Biochemist: The target is a lipoyl domain-containing protein from Actinomadura.
Target sequence: MESALVPLVVPQLGTAMDEVAVSRWLVQVGDAVRRGDPVVEIEAAKATSELEAPVDGVVTAIHVAEDAEIEVGQLLAEFEDRS
Starting nanobody sequence: QVQLQESGGGLVQAGGSLRLSCAASGNTSSIDLMGWYRQAPGKERELVASIASYGAKTYADSVKGRFTISRDNAKNTVYLQMNSLKPEDTAVYYCAAYTFRDPPNPRAGQVGYVYWGQGTQVTVSS

Here is the predicted structure of the unmutated complex.
Amino acid sequence: MESALVPLVVPQLGTAMDEVAVSRWLVQVGDAVRRGDPVVEIEAAKATSELEAPVDGVVTAIHVAEDAEIEVGQLLAEFEDRS
Amino acid sequence: QVQLQESGGGLVQAGGSLRLSCAASGNTSSIDLMGWYRQAPGKERELVASIASYGAKTYADSVKGRFTISRDNAKNTVYLQMNSLKPEDTAVYYCAAYTFRDPPNPRAGQVGYVYWGQGTQVTVSS
Repeated sequence: MESALVPLVVPQLGTAMDEVAVSRWLVQVGDAVRRGDPVVEIEAAKATSELEAPVDGVVTAIHVAEDAEIEVGQLLAEFEDRS
Repeated sequence: QVQLQESGGGLVQAGGSLRLSCAASGNTSSIDLMGWYRQAPGKERELVASIASYGAKTYADSVKGRFTISRDNAKNTVYLQMNSLKPEDTAVYYCAAYTFRDPPNPRAGQVGYVYWGQGTQVTVSS
């Protein structure tokens, strides 16, 4: 019932979030990560930003492909907390 | 604290439809994301669909085009419309709600709590 599941969602990076997409994934399912590691590049408003691992742990799921259009709050990936 | 109550499961023949509901109660203003997961016997729990408070949706590839998640914010309820059901959709379906803490910077991943419902059985016969 209880889970160490930690989601990564699209954050609000500015006041307007039109045409946001995943540029590339920097990790794959099964990779170990540390909190703060870059895990995905997203393109928003013609700028690229890196989102960071939320925990020390393991990437357990990636739900959105590279180049897919995404929206604020959308679930991108999941991690298992191993801290 | 958040409590989740699922309903709408049951037995249905392949090709049929079911609609699941999950009503949230308690501290519902803290919920940032709700969704459905499923677990078949001997398998790990997997995401089926999620919906953010802003309406953004995510679907597992295996259900795209067949399942639709929706949310009634006034009732703090999410729904999963499951069409064209297949025997491989047989599982216990769990509602999940996520509450996030504010991260130290906007690019940091959010950390918070996940609340789970008790689950509702969906059985699809061939």
Every structure here is a model, and every effect on binding comes from a computed score for the interface, not from an experiment. Residue numbers simply count along each chain. In the first trial, A56 in the binder's CDR2 sits against the target's E71 and Q74. If we make A56S, do we lose affinity?

Structural biologist: Yes, predicted affinity falls, so A56 stays. The model finds no settled position for S56. Serine adds a polar hydroxyl where a small nonpolar methyl had been resting, which may be the cost.

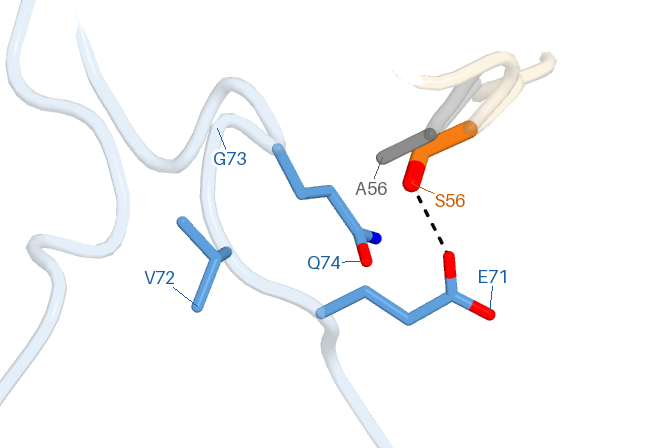
Close-up of A56S, with the old side chain gray, the new one orange, and the target's E71, V72, G73 and Q74 blue. Only one of the repeated predictions is pictured each time, with dashes for its possible hydrogen bonds; some don't hold up in repeat predictions, and the text doesn't count them.

Biochemist: The next trial joins three replacements: A52Q in CDR2, with A108L and G109Q in CDR3. A52 packs against the target's G73, A108 just reaches E52, and G109 lightly touches L8, E52 and P54. Does the trio strengthen how the binder holds onto the target?

Structural biologist: No, binding is predicted to get weaker, and the working design is unchanged. None of the three new side chains settles. All are much larger than the ones they replace, so crowding is a plausible cause, but the trial can't say which one does the harm.

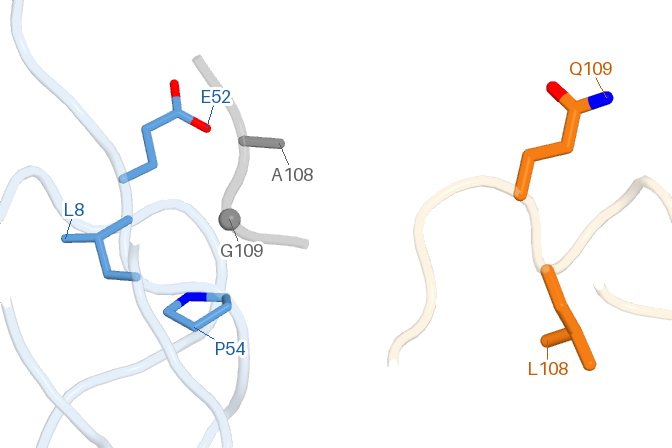
Close-up of G109Q and A108L, laid onto the earlier design's pose, with the target's L8, E52 and P54.

Biochemist: Now three replacements in CDR3: F100L, N105D and R107F. F100 packs on the target's P7 and V9, N105 grazes E52, and R107 pairs with E52 backbone to backbone. Is binding to the target preserved in this variant?

Structural biologist: Yes, essentially preserved by prediction, though without a gain, so none is carried forward. L100 still covers P7 and V9. F107 keeps the backbone hydrogen bond and adds contact with L13 and S49, while D105 brings a negative charge near the negative E52. Those effects may offset each other.

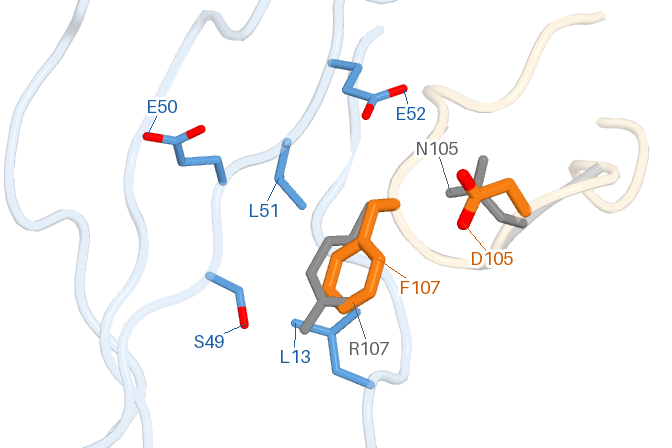
Close-up of R107F and N105D, with the target's L13, S49, E50, L51 and E52.

Biochemist: The following trial combines T58S in CDR2 with Y98S and R107K in CDR3. T58 packs on the target's H63 and its side chain hydrogen-bonds to the backbone of L75. Y98 lies on L5 and P7, and R107 has its backbone bond to E52. If we make all three, do we lose affinity?

Structural biologist: Yes, the predicted affinity drops, and the working design stands. None of the new residues is placed with confidence. Y98S swaps a large aromatic ring for a small polar group beside hydrophobic L5 and P7, a likely contributor, but the losses can't be divided up here.

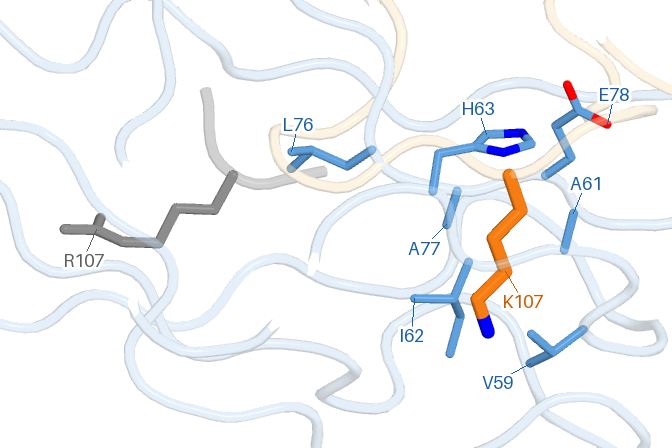
Close-up of R107K, laid onto the earlier design's pose, with the target's V59, A61, I62, H63, L76, A77 and E78.

Biochemist: Then T58S is tried alone, at the residue that touches H63 and bonds to the backbone of L75. Does it strengthen how the binder holds onto the target?

Structural biologist: No, the model expects weaker binding, so T58 remains. S58 has no reliable placement. Serine keeps the hydroxyl but lacks threonine's methyl, which suggests that the methyl matters too.

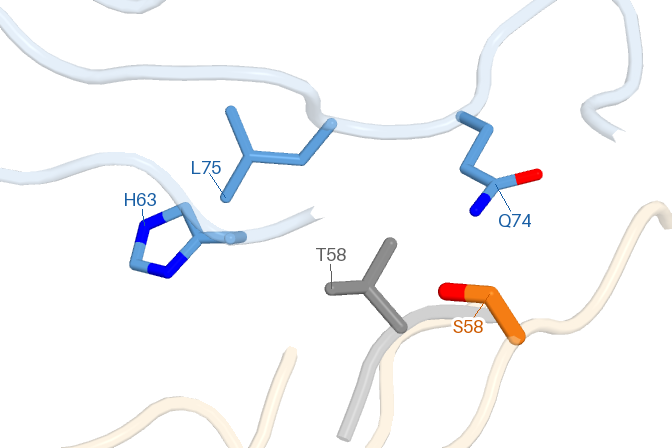
Close-up of T58S, with the target's H63, Q74 and L75.

Biochemist: Next is Y98V, replacing the CDR3 tyrosine that packs on the target's L5 and P7. Is binding preserved in the Y98V variant?

Structural biologist: No, it's reduced, according to the prediction, and Y98 is kept. V98 doesn't settle. Valine is hydrophobic but smaller and has no ring, so it probably covers L5 and P7 less well.

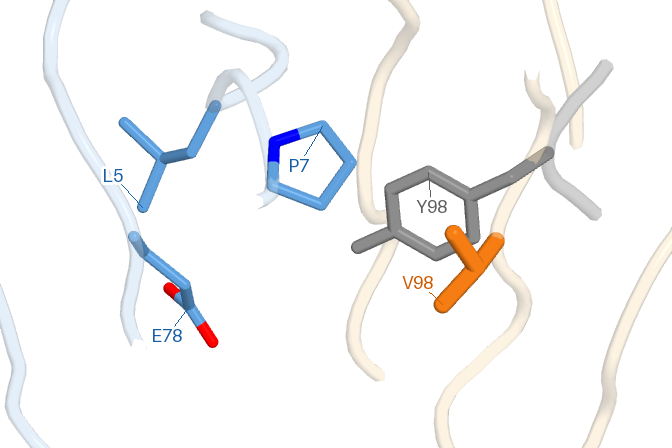
Close-up of Y98V, with the target's L5, P7 and E78.

Biochemist: P106, also in CDR3, makes only light contact with the target's P11 and L13. If we make P106V, do we lose affinity?

Structural biologist: Yes, some predicted affinity goes, and P106 stays. V106 has no dependable position. Proline stiffens a backbone, so a looser loop could be part of the cost.

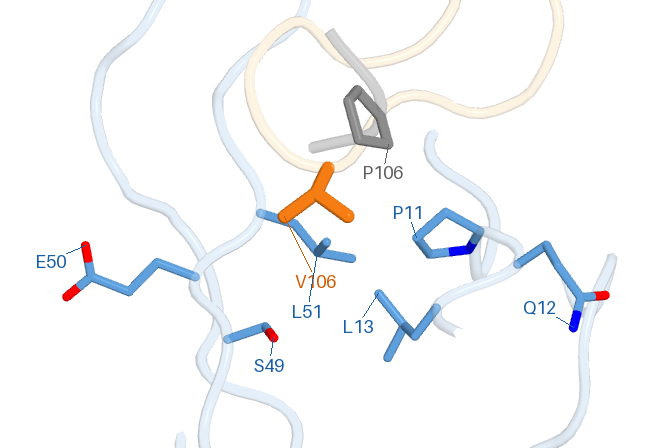
Close-up of P106V, with the target's P11, Q12, L13, S49, E50 and L51.

Biochemist: Back to A56, resting on E71 and Q74, this time with an acid. Does A56D strengthen how the binder holds onto the target?

Structural biologist: No, predicted binding weakens, and alanine is retained. D56 isn't confidently placed. Like serine it is polar, and it also carries a negative charge into the neighborhood of the target's E71, where repulsion is likely.

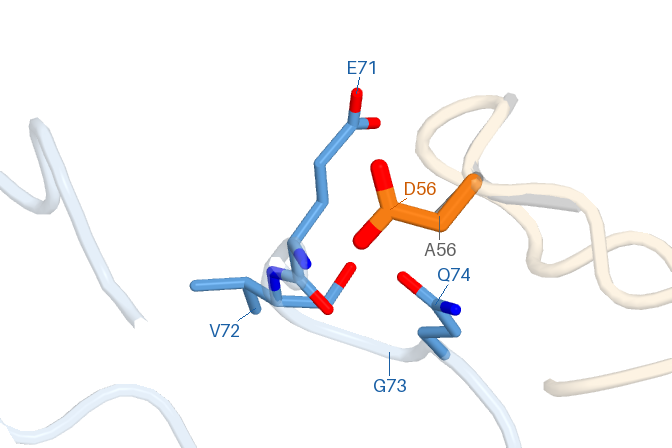
Close-up of A56D, laid onto the earlier design's pose, with the target's E71, V72, G73 and Q74.

Biochemist: Y98 is revisited too, with a replacement that removes only its hydroxyl. The tyrosine packs on L5 and P7. Is binding preserved in the Y98F variant?

Structural biologist: Preserved and improved, by prediction, so F98 joins the working design. It rests on the same two target residues. The ring appears to be the useful part, and losing a polar hydroxyl may suit this hydrophobic patch.

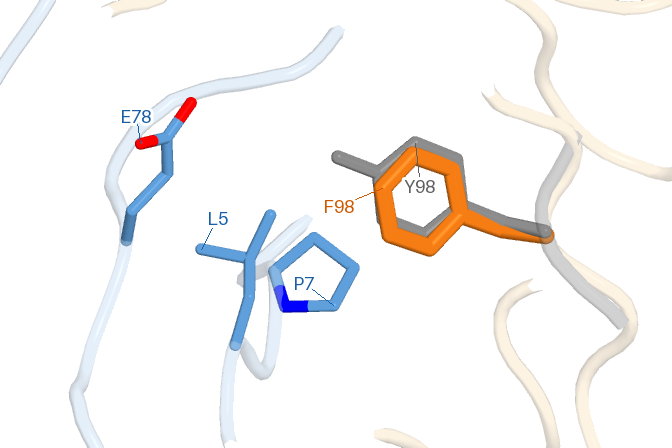
Close-up of Y98F, with the target's L5, P7 and E78.

Biochemist: With F98 in place, the next trial is G109F. This CDR3 glycine only brushes the target's E52 and P54. If we make it, do we lose affinity?

Structural biologist: Yes, the computed affinity falls, and G109 stays. Yet F109 does find contacts, packing on L8 and V9. Those contacts don't explain the loss; one possibility is that a big side chain strains a spot where glycine fits easily.

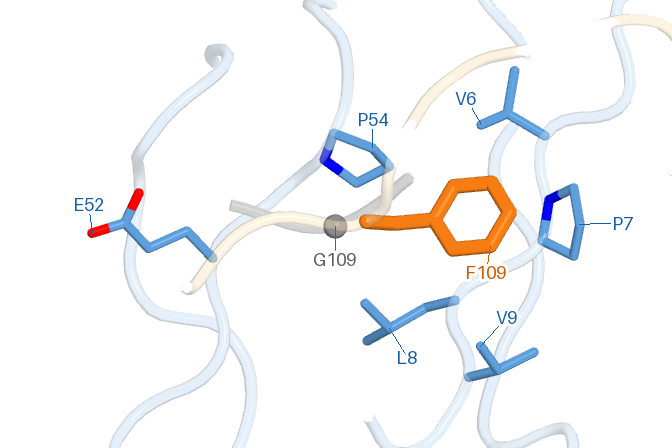
Close-up of G109F, with the target's V6, P7, L8, V9, E52 and P54.

Biochemist: Another triple: S50F in CDR2, with F98S and V111I in CDR3. S50 lightly touches the target's L75, F98 packs on L5 and P7, and V111 skims P54 and V55. Does this set strengthen how the binder holds onto the target?

Structural biologist: No, binding is predicted to be far weaker, and nothing is carried forward. All three new side chains lack a settled pose. Losing the aromatic ring at 98 probably hurts, but the shares of S50F and V111I are unknown.

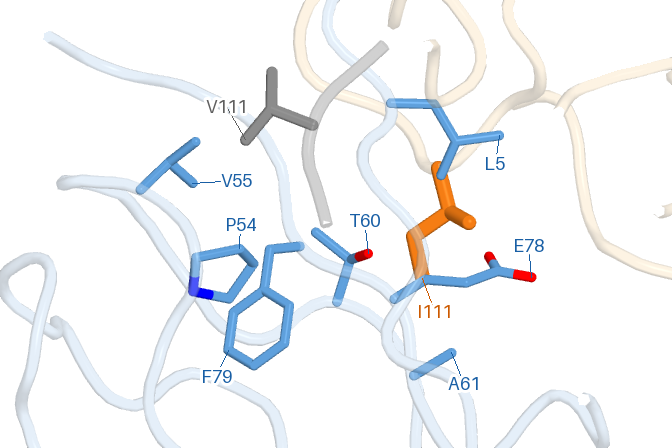
Close-up of V111I, laid onto the earlier design's pose, with the target's L5, P54, V55, T60, A61, E78 and F79.

Biochemist: Position 98 once more, now F98L, again facing L5 and P7. Is binding to the target preserved in that variant?

Structural biologist: No, it's reduced in the prediction, so F98 stays. L98 isn't placed with confidence. Leucine is hydrophobic but not aromatic, which again points to the flat ring as what serves this patch.

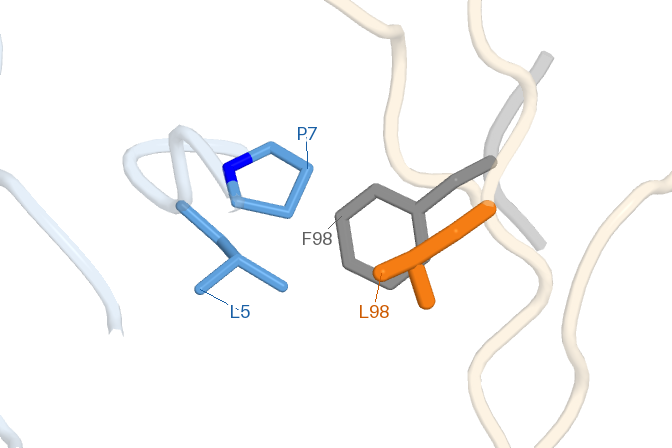
Close-up of F98L, with the target's L5 and P7.

Biochemist: The next trial joins A56S, F100L and G109R. The old residues touch E71 and Q74, P7 and V9, and, faintly, E52 and P54. If we make these three, do we lose affinity?

Structural biologist: Yes, a large loss is predicted, and the working design is untouched. None of the three settles. A56S was already unfavorable alone in the starting design, so it may contribute, but the rest can't be assigned.

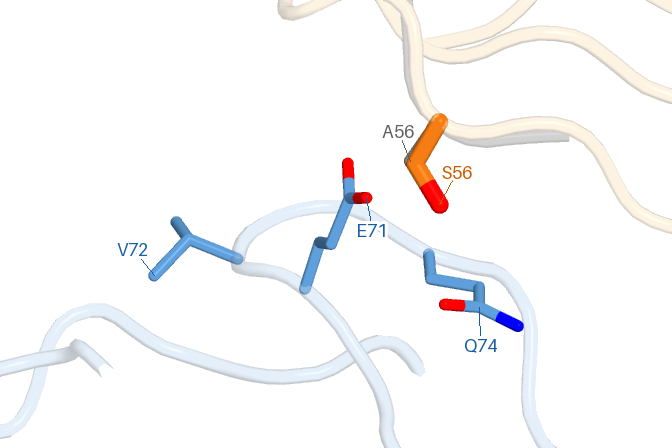
Close-up of A56S, laid onto the earlier design's pose, with the target's E71, V72 and Q74.

Biochemist: T58 returns with T58L. The threonine packs on H63 and its side chain bonds to the backbone of L75. Does T58L strengthen how the binder holds onto the target?

Structural biologist: No, the model predicts much weaker binding, and threonine is kept. L58 has no trustworthy pose. Leucine's side chain can't form a hydrogen bond, so the link to L75 is probably lost.

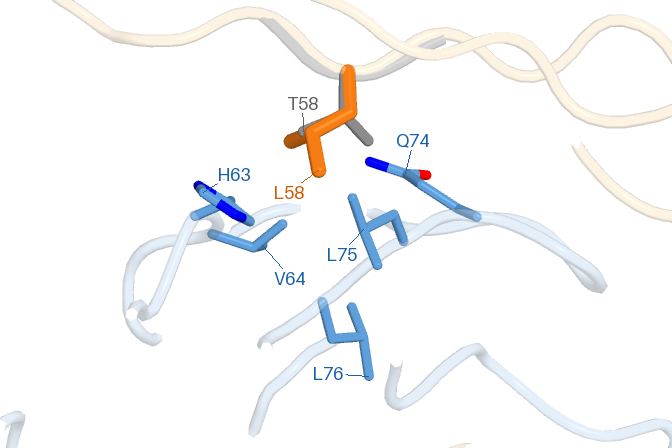
Close-up of T58L, laid onto the earlier design's pose, with the target's H63, V64, Q74, L75 and L76.

Biochemist: Three neighbors in CDR3 change together: P106L, R107L and A108V. P106 lightly touches P11, Q12 and L13, R107 has its backbone bond to E52, and A108 grazes E52, A53 and P54. Is binding preserved in this variant?

Structural biologist: No, it's reduced, by prediction, and all three are dropped. The contacts don't show why: L106 packs on L13, L107 keeps the backbone bond and packs on E52, V108 lightly meets R35 and E52, and G109 gains a backbone bond to E52.

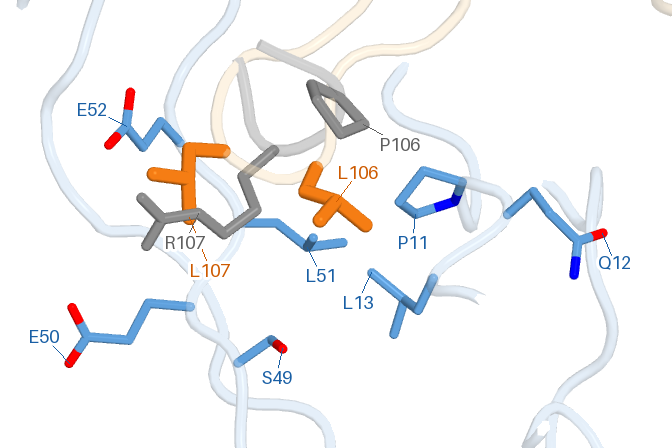
Close-up of R107L and P106L, with the target's P11, Q12, L13, S49, E50, L51 and E52.

Biochemist: The next set is L33W in CDR1 with F98Y and G109N in CDR3. L33 packs on the target's L75, F98 on L5 and P7, and G109 just meets E52 and P54. If we make them, do we lose affinity?

Structural biologist: Yes, and by a wide margin in the prediction, so none is kept. All three lack a confident position. F98Y undoes an earlier gain, but that was modest beside this drop, so the bulkier residues at 33 or 109 may also be hurting.

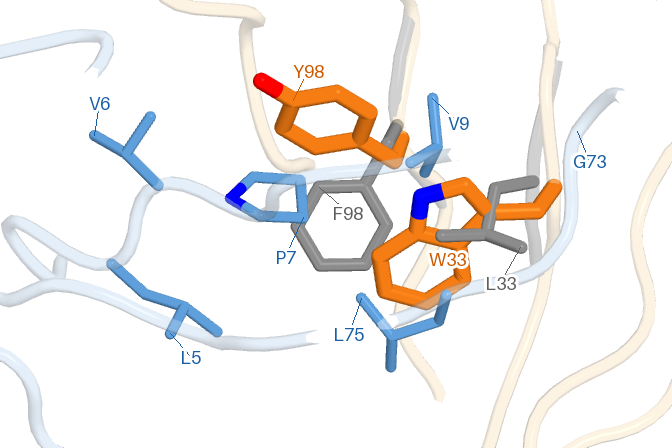
Close-up of L33W and F98Y, laid onto the earlier design's pose, with the target's L5, V6, P7, V9, G73 and L75.

Biochemist: Now A108L by itself, at the alanine that lightly touches E52, A53 and P54. Does it strengthen how the binder holds onto the target?

Structural biologist: No, predicted binding stays roughly where it was, and the working design keeps A108. L108 packs on R35 and E52, and G109 gains a backbone bond to E52, yet these extra contacts bring no predicted benefit.

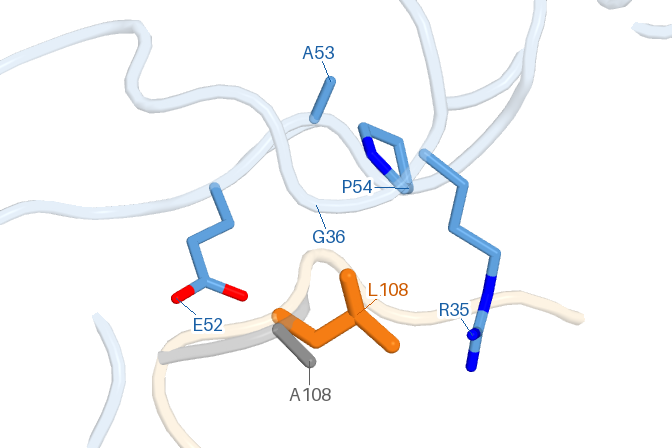
Close-up of A108L, with the target's R35, G36, E52, A53 and P54.

Biochemist: Y54, in CDR2, packs on the target's V72. Is binding preserved in the Y54L variant?

Structural biologist: Preserved and greatly improved, by prediction, so L54 joins F98 in the working design. L54 touches V72 only lightly, less than the tyrosine did, so the contacts don't explain the gain.

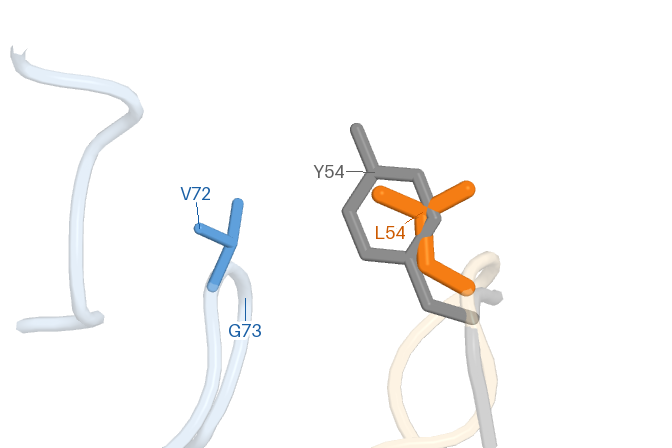
Close-up of Y54L, with the target's V72 and G73.

Biochemist: The next trial combines D32N in CDR1 with F100L and D102S in CDR3. Neither aspartate holds a steady contact with the target, while F100 packs on P7 and V9. If we make all three, do we lose affinity?

Structural biologist: No, we gain it, according to the model, and all three are carried forward. L100 still packs on P7 and V9, and L33 now reaches P7 as well. Removing two negative charges may ease repulsion from an acid-rich target, but the trial doesn't separate the three.

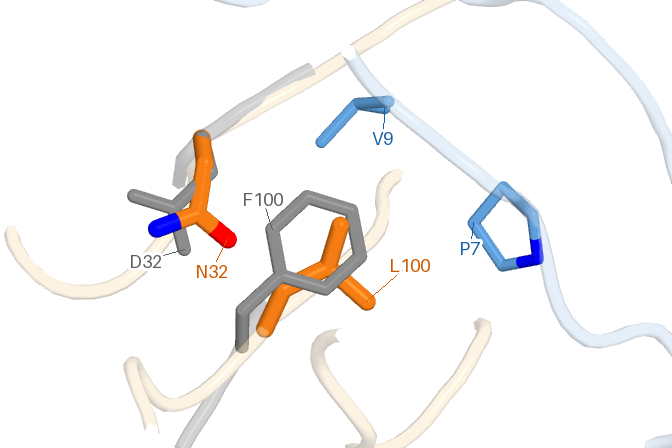
Close-up of F100L and D32N, with the target's P7 and V9.

Biochemist: Which design finishes as the best?

Structural biologist: This last working design, carrying D32N, Y54L, Y98F, F100L and D102S. It is predicted to bind far better than the start.
Final nanobody sequence: QVQLQESGGGLVQAGGSLRLSCAASGNTSSINLMGWYRQAPGKERELVASIASLGAKTYADSVKGRFTISRDNAKNTVYLQMNSLKPEDTAVYYCAAFTLRSPPNPRAGQVGYVYWGQGTQVTVSS

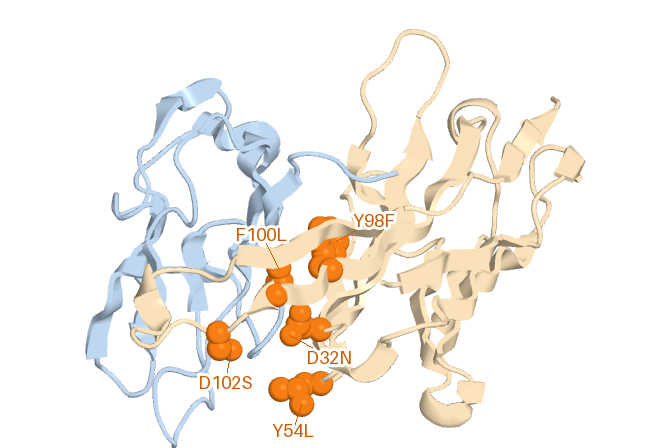
The whole final complex, target pale blue and binder pale orange, with the side chains that differ from the start as orange spheres.

Biochemist: So what does this target want from a binder?

Structural biologist: The predictions favor hydrophobic cover over the target's L5, P7 and V9. At 98 that means a phenylalanine: tyrosine ranks lower, and valine and leucine each cost affinity. At 100, leucine covers P7 and V9 as phenylalanine did, though its own effect was never isolated. L33 belongs to the same surface, reaching P7 and L75.

Position 58 favors threonine, with both its hydroxyl for the backbone of L75 and its methyl near H63; serine and leucine each fall short. Position 56 favors a small nonpolar alanine beside E71 and Q74, and both serine and aspartate are worse there. At 54, leucine is strongly preferred to tyrosine, for reasons the contacts don't reveal.

Near E52, the backbone bond from R107 survives when the side chain becomes phenylalanine or leucine, so the side chain itself may matter less. G109 is best left alone: phenylalanine hurts by itself, and larger polar residues appear only in losing combinations. P106 is preferred to valine, while A108L is neutral alone.

What to avoid is polarity at 56, loss of the ring at 98, and bulk at 109. Shedding negative charge at 32 and 102 may help, but that rests on one combined trial. And new contacts alone are no guide, since G109F gained some and was still predicted to bind less well.